Shaping a minibinder against a GNAT family acetyltransferase

The target is an acetyltransferase of the GNAT family from Bacillota, and the sequence used here may be just one domain of the protein.

Target sequence: MIEIRYVKAEDKEFWYSLDKHLPEREFVNKISNKRGYILLDNNKPIGLLRYNLFWDNTPFCTMLYIDCNYHRKGYGKKLMEMFLIKGI

The binder is a miniprotein of 93 residues, starting from this sequence: PSLAEELEFRLRNSPVLASLPLDRIIALIRREPLEDDIDELIAFVGLYRKEGGRLRKVGGIMVEVEVPADASEDDLRDAVDEFVERIESMVEN

Backbone model:
């Protein structure tokens, strides 16, 4: 079962296992501003996406990571499609 | 052709990106000093979909690559390859 949701504080260990260079202050900002997503497979976090707003209204994806054990199974595409359809 | 035009061409012709619900891709690249001997190239890739006869920007992708401040033409071409690889891997993985 695949779920995509906004990142939460409890996801910190998972997040930094893939996205090692995000400043901690910016991780907190992604949570409060709902600019980070977690993709879960059977309640296990396996992917993430984060974005910024360009021109105050256009979301620009700045990172999309999938756990290397889950590569090439369509998860990256699913996360990108959600991002392009849902937007802000 | 410029680096941005080359990136745009590569992304428009990418089989990986062809599966996404997009109708047009536009790319820009900025080059900024980062350190005395390092520049940063920043790619801004706008993603568009045609909706009701109108072209709508539905999102974008932003990625950065470091190059030598004295980067050769080959270094810059390698940077475009890296942009394409990173963008395609987002979708492919």
């Amino acid at each position: 079962m695949i779920e995509i949701r906004y990142v939460k504080a409890e996801d910190k260990e998972f997040w930094y296992s893939l996205d090692k260079h995000l400043p901690e202050r910016e991780f907190v900002n992604k949570i409060s501003n709902k600019r980070g997503y977690i993709l879960l497979d059977n309640n296990k976090p396996i992917g993430l996406l984060r974005y910024n707003l360009f021109w105050d209204n256009t979301p620009f994806c700045t990172m999309l990571y999938i756990d290397c054990n889950y590569h090439r199974k369509g998860y990256g595409k699913k996360l990108m499609e959600m991002f392009l359809i849902k937007g802000i | 052709p410029s680096l941005a035009e080359e990136l745009e061409f590569r992304l428009r012709n990418s089989p990986v990106l062809a599966s996404l619900p997009l109708d047009r891709i536009i790319a820009l690249i900025r080059r900024e000093p980062l350190e005395d001997d390092i520049d940063e190239l920043i790619a801004f890739v706008g993603l568009y979909r045609k909706e009701g006869g109108r072209l709508r920007k539905v999102g974008g992708i932003m990625v950065e690559v470091e190059v030598p401040a004295d980067a050769s033409e080959d270094d810059l071409r390698d940077a475009v390859d890296e942009f394409v690889e990173r963008i395609e891997s987002m979708v492919e993985n």

The site on the target combines strand residues between F54 and I66, a loop from Y70 to K73, and a helix from Y75 to I85. All structures and binding changes here are computational predictions, and none has been checked by measurement. Each design is built from the current lead, meaning the best so far, and compared with it. Swaps are always in the binder.

The first design swaps K to P at position 57, in the binder's third strand, where the lysine rests against target T58. Computed binding goes down. The proline makes no lasting contact, probably because its short ring cannot reach as far as lysine does.

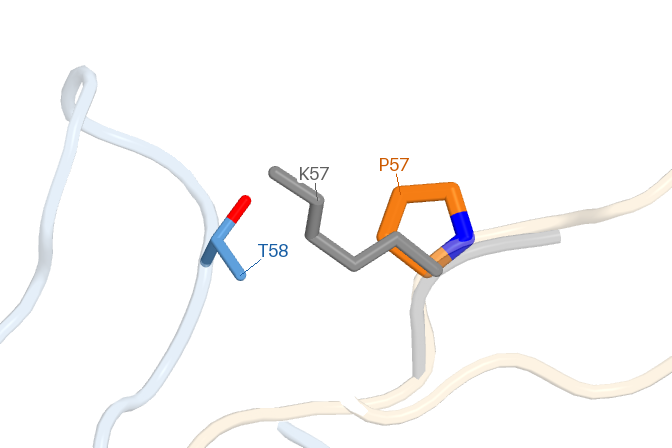
K to P at position 57 beside target T58, with the old side chain in gray, the new one in orange and target residues in blue. Throughout, dashed lines are the polar contacts of just the one model drawn; the description keeps to bonds found in a majority of the models.

Next come L to I at position 20 and I to L at position 61. The binder's L20 sits in a loop against target M80 and L84, and its I61 meets M80 from the third strand. Computed binding goes down sharply, and no reliable bound structure emerges. Both swaps merely move a branch in the side chain, so shape may matter along this helix, though either could be responsible.

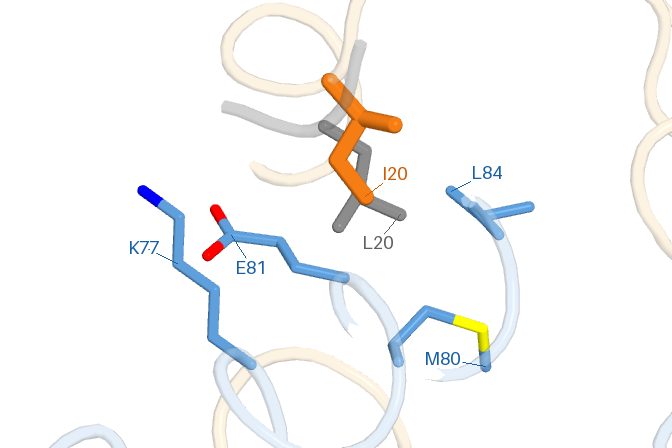
L to I at position 20, with target K77, M80, E81 and L84.

Another design pairs M to T at position 62 with V to S at position 91. The binder's M62 lies against target T62 and forms a backbone hydrogen bond with C61. Its V91, in the third helix, touches target K77 through both side chain and backbone. Computed binding falls a long way, leaving the binder's placement uncertain. Both replacements are smaller and more polar, which may cost nonpolar contact.

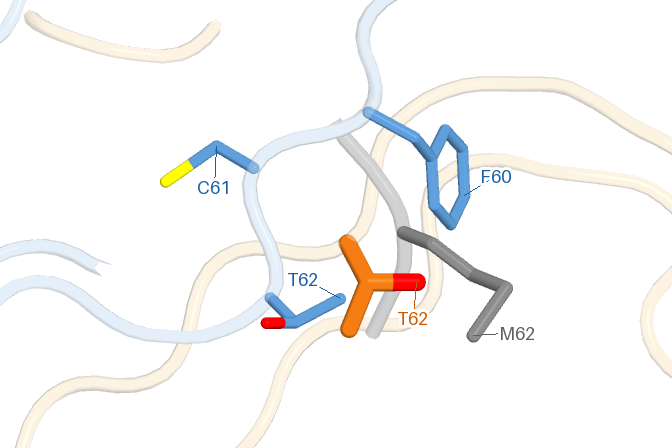
M to T at position 62, with target F60, C61 and T62.

Four swaps follow together: L to M at position 17, M to A at position 62, E to A at position 85 and V to I at position 91. The helix residues L17 and E85 have no regular contact with the target, while M62 and V91 meet its strand and K77. Again computed binding goes far down. With no trustworthy complex to inspect, the loss cannot be assigned to one swap.

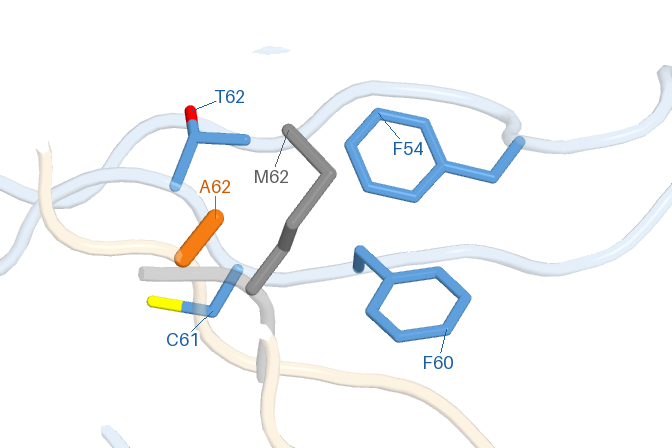
M to A at position 62, with target F54, F60, C61 and T62.

The next design combines K to P at position 57, G to A at position 59, M to A at position 62 and V to I at position 91. The old residues touch target T58, C61, T62 and K77, with binder G59 only grazing T58 and P59. Computed binding stays about level, so the starting design remains the current lead. The binder's A59 now reaches target F83, A62 keeps the backbone bond and touches F54, and I91 adds M80. Binder P21 and E92 also gain contacts, while P57 loses T58 and M90 loses M80. Gains and losses plausibly cancel.

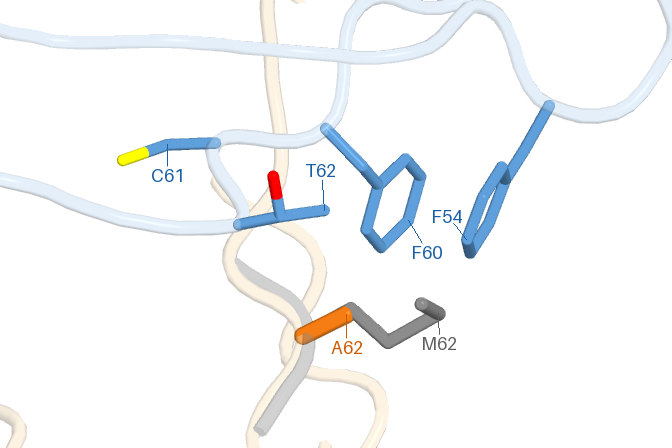
M to A at position 62 in this combination, with target F54, F60, C61 and T62.

K to Y at position 57 puts an aromatic ring in place of the lysine beside target T58. Computed binding goes down. The tyrosine touches T58 and P59 and hydrogen bonds to the P59 backbone, but binder M90 loses target M80 and binder N93 loses I66. The local gain may come at the expense of fit elsewhere.

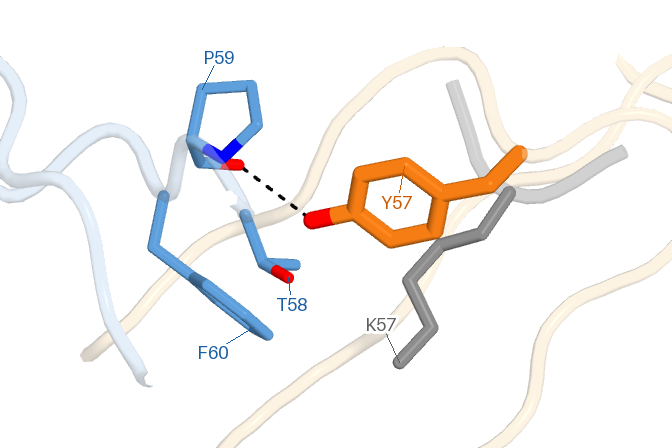
K to Y at position 57, with target T58, P59 and F60.

In the third helix, M to L at position 90 replaces a side chain nestled against target L64 and M80. The result is a large drop in computed binding, with no dependable bound arrangement. Leucine is also hydrophobic, so the likely difference is shape: methionine is unbranched and flexible enough to thread between neighbors.

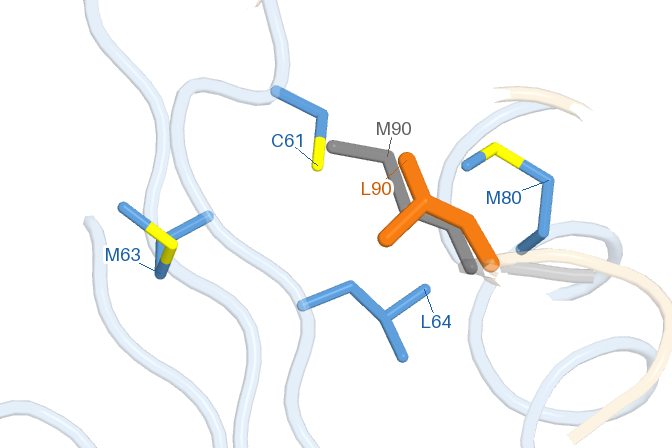
M to L at position 90, with target C61, M63, L64 and M80.

I to R at position 61 comes with V to I at position 91, changing residues that contact target M80 and K77, respectively. Computed binding goes steeply down, and the prediction settles on no clear complex. A charged arginine seems a poor partner for M80, and I91 has already appeared in a design that held level. That casts suspicion on the arginine without isolating it.

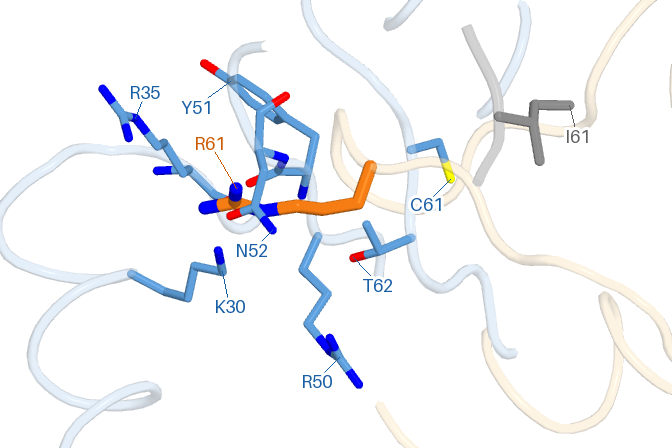
I to R at position 61, overlaid on the earlier design's pose, with nearby target residues including R50, Y51, C61 and T62.

At the binder's very end, N to Y at position 93 changes a residue that touches target I66 and H71 and bonds to the R72 backbone. Computed binding goes down. The tyrosine keeps all of this and adds target L64 and Y65, so the contacts do not explain the decline.

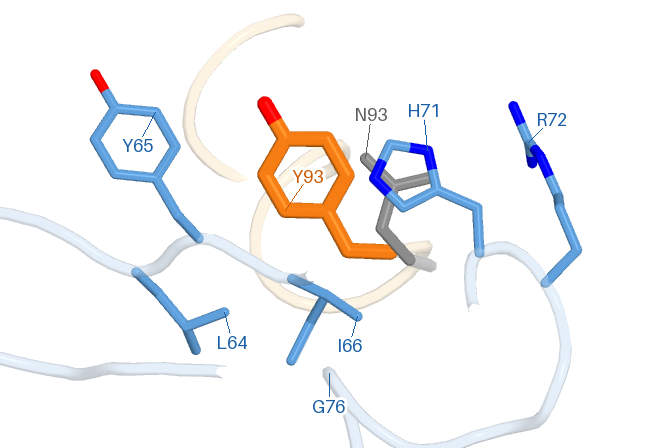
N to Y at position 93, with target L64, Y65, I66, H71, R72 and G76.

In the binder's first strand, I to E at position 26 and R to E at position 30 alter residues with no sustained target contact. Computed binding goes up, and this design becomes the current lead. Neither glutamate engages the target, and the salt bridge from binder E92 to target R72 disappears. Contacts offer no explanation, but extra negative charge might suit a target with a net positive charge, or the swaps might help the binder's own fold.

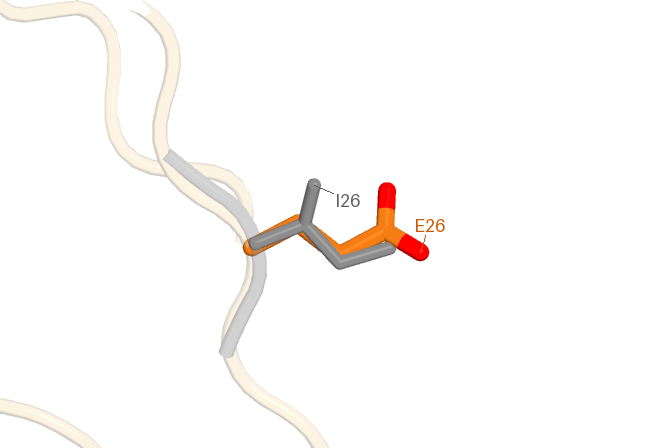
I to E at position 26, with no target residue near enough to draw.

M to A at position 62 now appears alone, trimming the side chain that lies on target T62 beside the backbone bond to C61. Computed binding goes down heavily, and the binder has no convincing placement. Methionine probably helps seat this strand. Since alanine was tolerated in one earlier combination, its cost seems to depend on the surrounding residues.

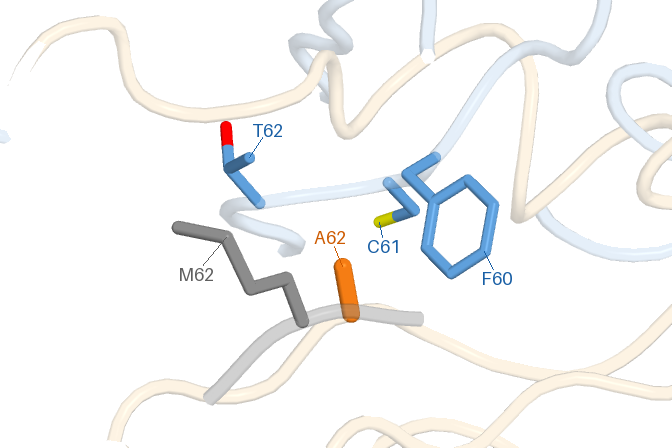
M to A at position 62, overlaid on the earlier design's pose, with target F60, C61 and T62.

F to A at position 44 removes a ring in the binder's second strand that presses against target F54 and F60. Down goes computed binding, by a wide margin. The alanine only brushes F60, while binder M62 loses target T62 and binder N93 loses I66. The ring probably completes an aromatic cluster that steadies the wider interface.

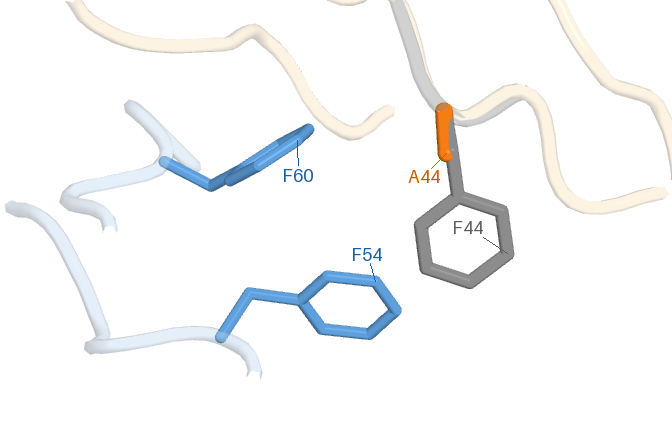
F to A at position 44, with target F54 and F60.

Back in the first strand, L to D at position 28 changes another residue with no consistent target contact. Computed binding goes up, making this the current lead, with E26 and E30 retained. The aspartate stays clear of the target, but binder F44 gains target W55, binder K57 gains F60, and the E92 salt bridge to target R72 returns. The benefit appears indirect, perhaps through charge or a small shift in how the binder sits.

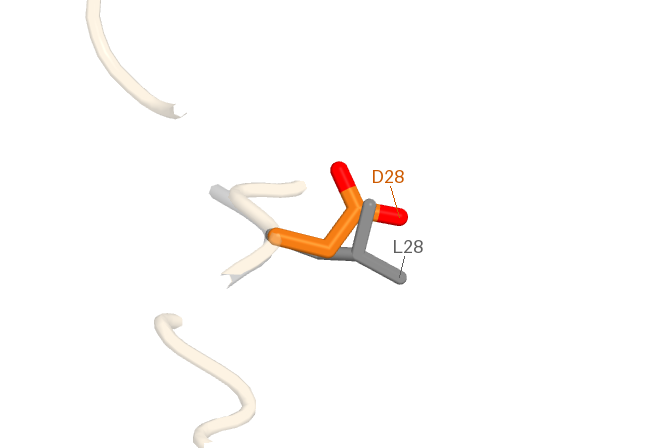
L to D at position 28, with no target residue within drawing range.

The following design makes V to L at position 58 and D to S at position 74. Binder V58, in the third strand, skims target P59 and L84, while D74 in the third helix makes no regular contact. Computed binding is essentially unchanged, and neither swap is kept. The new leucine settles against target L84 as binder L22 loses it, suggesting that one contact simply replaces another. The serine stays out of the interface.

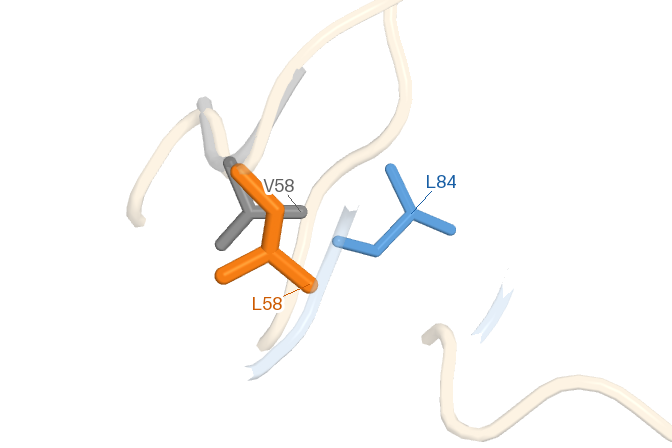
V to L at position 58, with target L84.

M to S at position 62 is then paired with V to A at position 91. In the current lead, M62 spans target F54, F60 and T62, and V91 leans on K77. Computed binding goes down. Both backbone bonds survive and binder P21 gains target L84, but S62 keeps only F54 among its side-chain partners and A91 no longer rests on K77. Backbone bonding apparently cannot make up for the lost bulk.

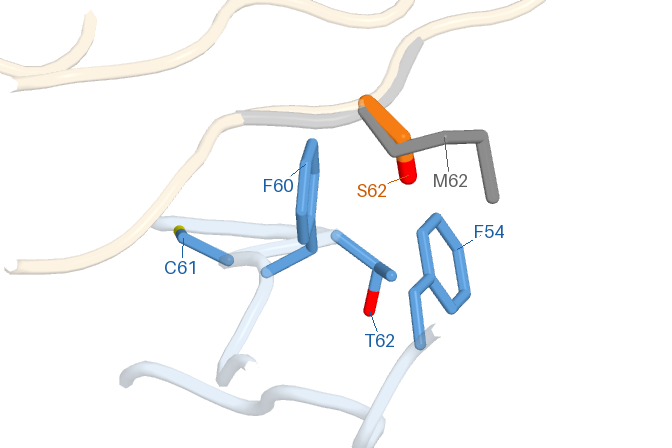
M to S at position 62, with target F54, F60, C61 and T62.

G to R at position 60 goes in with M to Y at position 90. The binder's G60 forms backbone hydrogen bonds with target P59 and C61, and its M90 touches L64 and M80. Computed binding drops drastically, with no credible complex. Either swap could cause crowding, since arginine adds a long side chain where the strands meet and tyrosine puts a rigid ring where leucine also fared poorly.

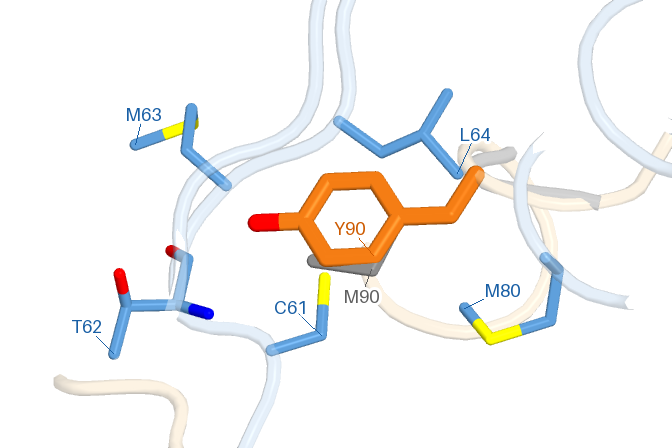
M to Y at position 90, overlaid on the earlier design's pose, with target C61, T62, M63, L64 and M80.

Another design brings I to T at position 42 and G to P at position 46 in the second strand, S to T at position 72 in a loop, and D to A at position 78 in the third helix. None of the old residues holds a contact with the target. Computed binding goes up, and all four swaps pass into the current lead. Only the new proline engages the target, resting on F60 as binder K57 lets go of it. Proline rings often sit well on aromatic side chains, so this is a plausible contributor, though it was never tried alone.

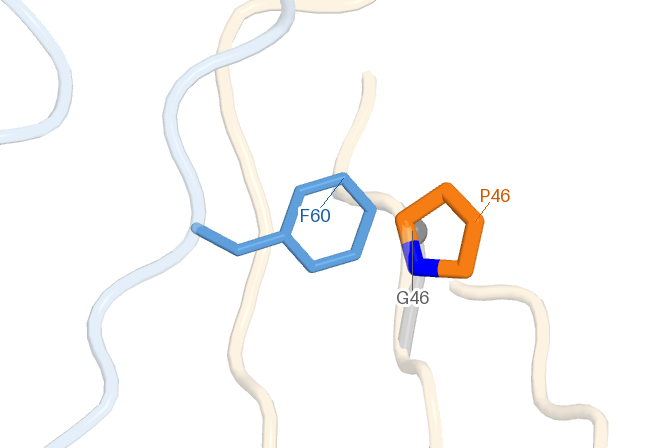
G to P at position 46, with target F60.

That design is the best overall, with a confidently modelled interface and computed binding far above the start. It carries E26, D28, E30, T42, P46, T72 and A78.

Final sequence: PSLAEELEFRLRNSPVLASLPLDRIEADIEREPLEDDIDELTAFVPLYRKEGGRLRKVGGIMVEVEVPADATEDDLRAAVDEFVERIESMVEN

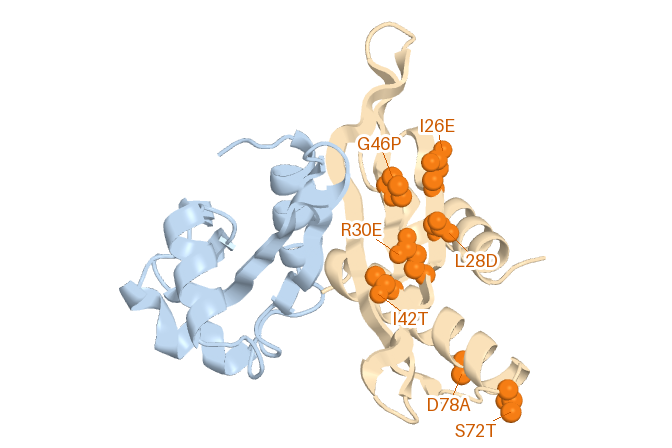
The final complex, with the target in pale blue, the binder in pale orange and side chains that differ from the start as orange spheres.

For this target, the predictions favor a binder strand whose backbone pairs with target P59 and C61 through G60 and M62, with hydrophobic side chains around it. The target's F54, W55 and F60 are best met by an aromatic ring at binder position 44 and a long methionine at 62, possibly helped by proline at 46. Its M80 and L84 are covered by binder L20, L22, L47 and I61, and flexible M90 bridges L64 and M80. Binder V91, E92 and N93 hold target K77, R72 and the neighboring loop, while lysine at 57 outperforms proline and tyrosine beside target T58. Away from the interface, acidic residues in the binder's first strand are favored.

The predictions argue against shrinking binder positions 44 or 62, replacing M90, or putting tyrosine at 93 for its extra contacts. They also suggest caution at 20, 60 and 61, although those were changed only alongside other swaps.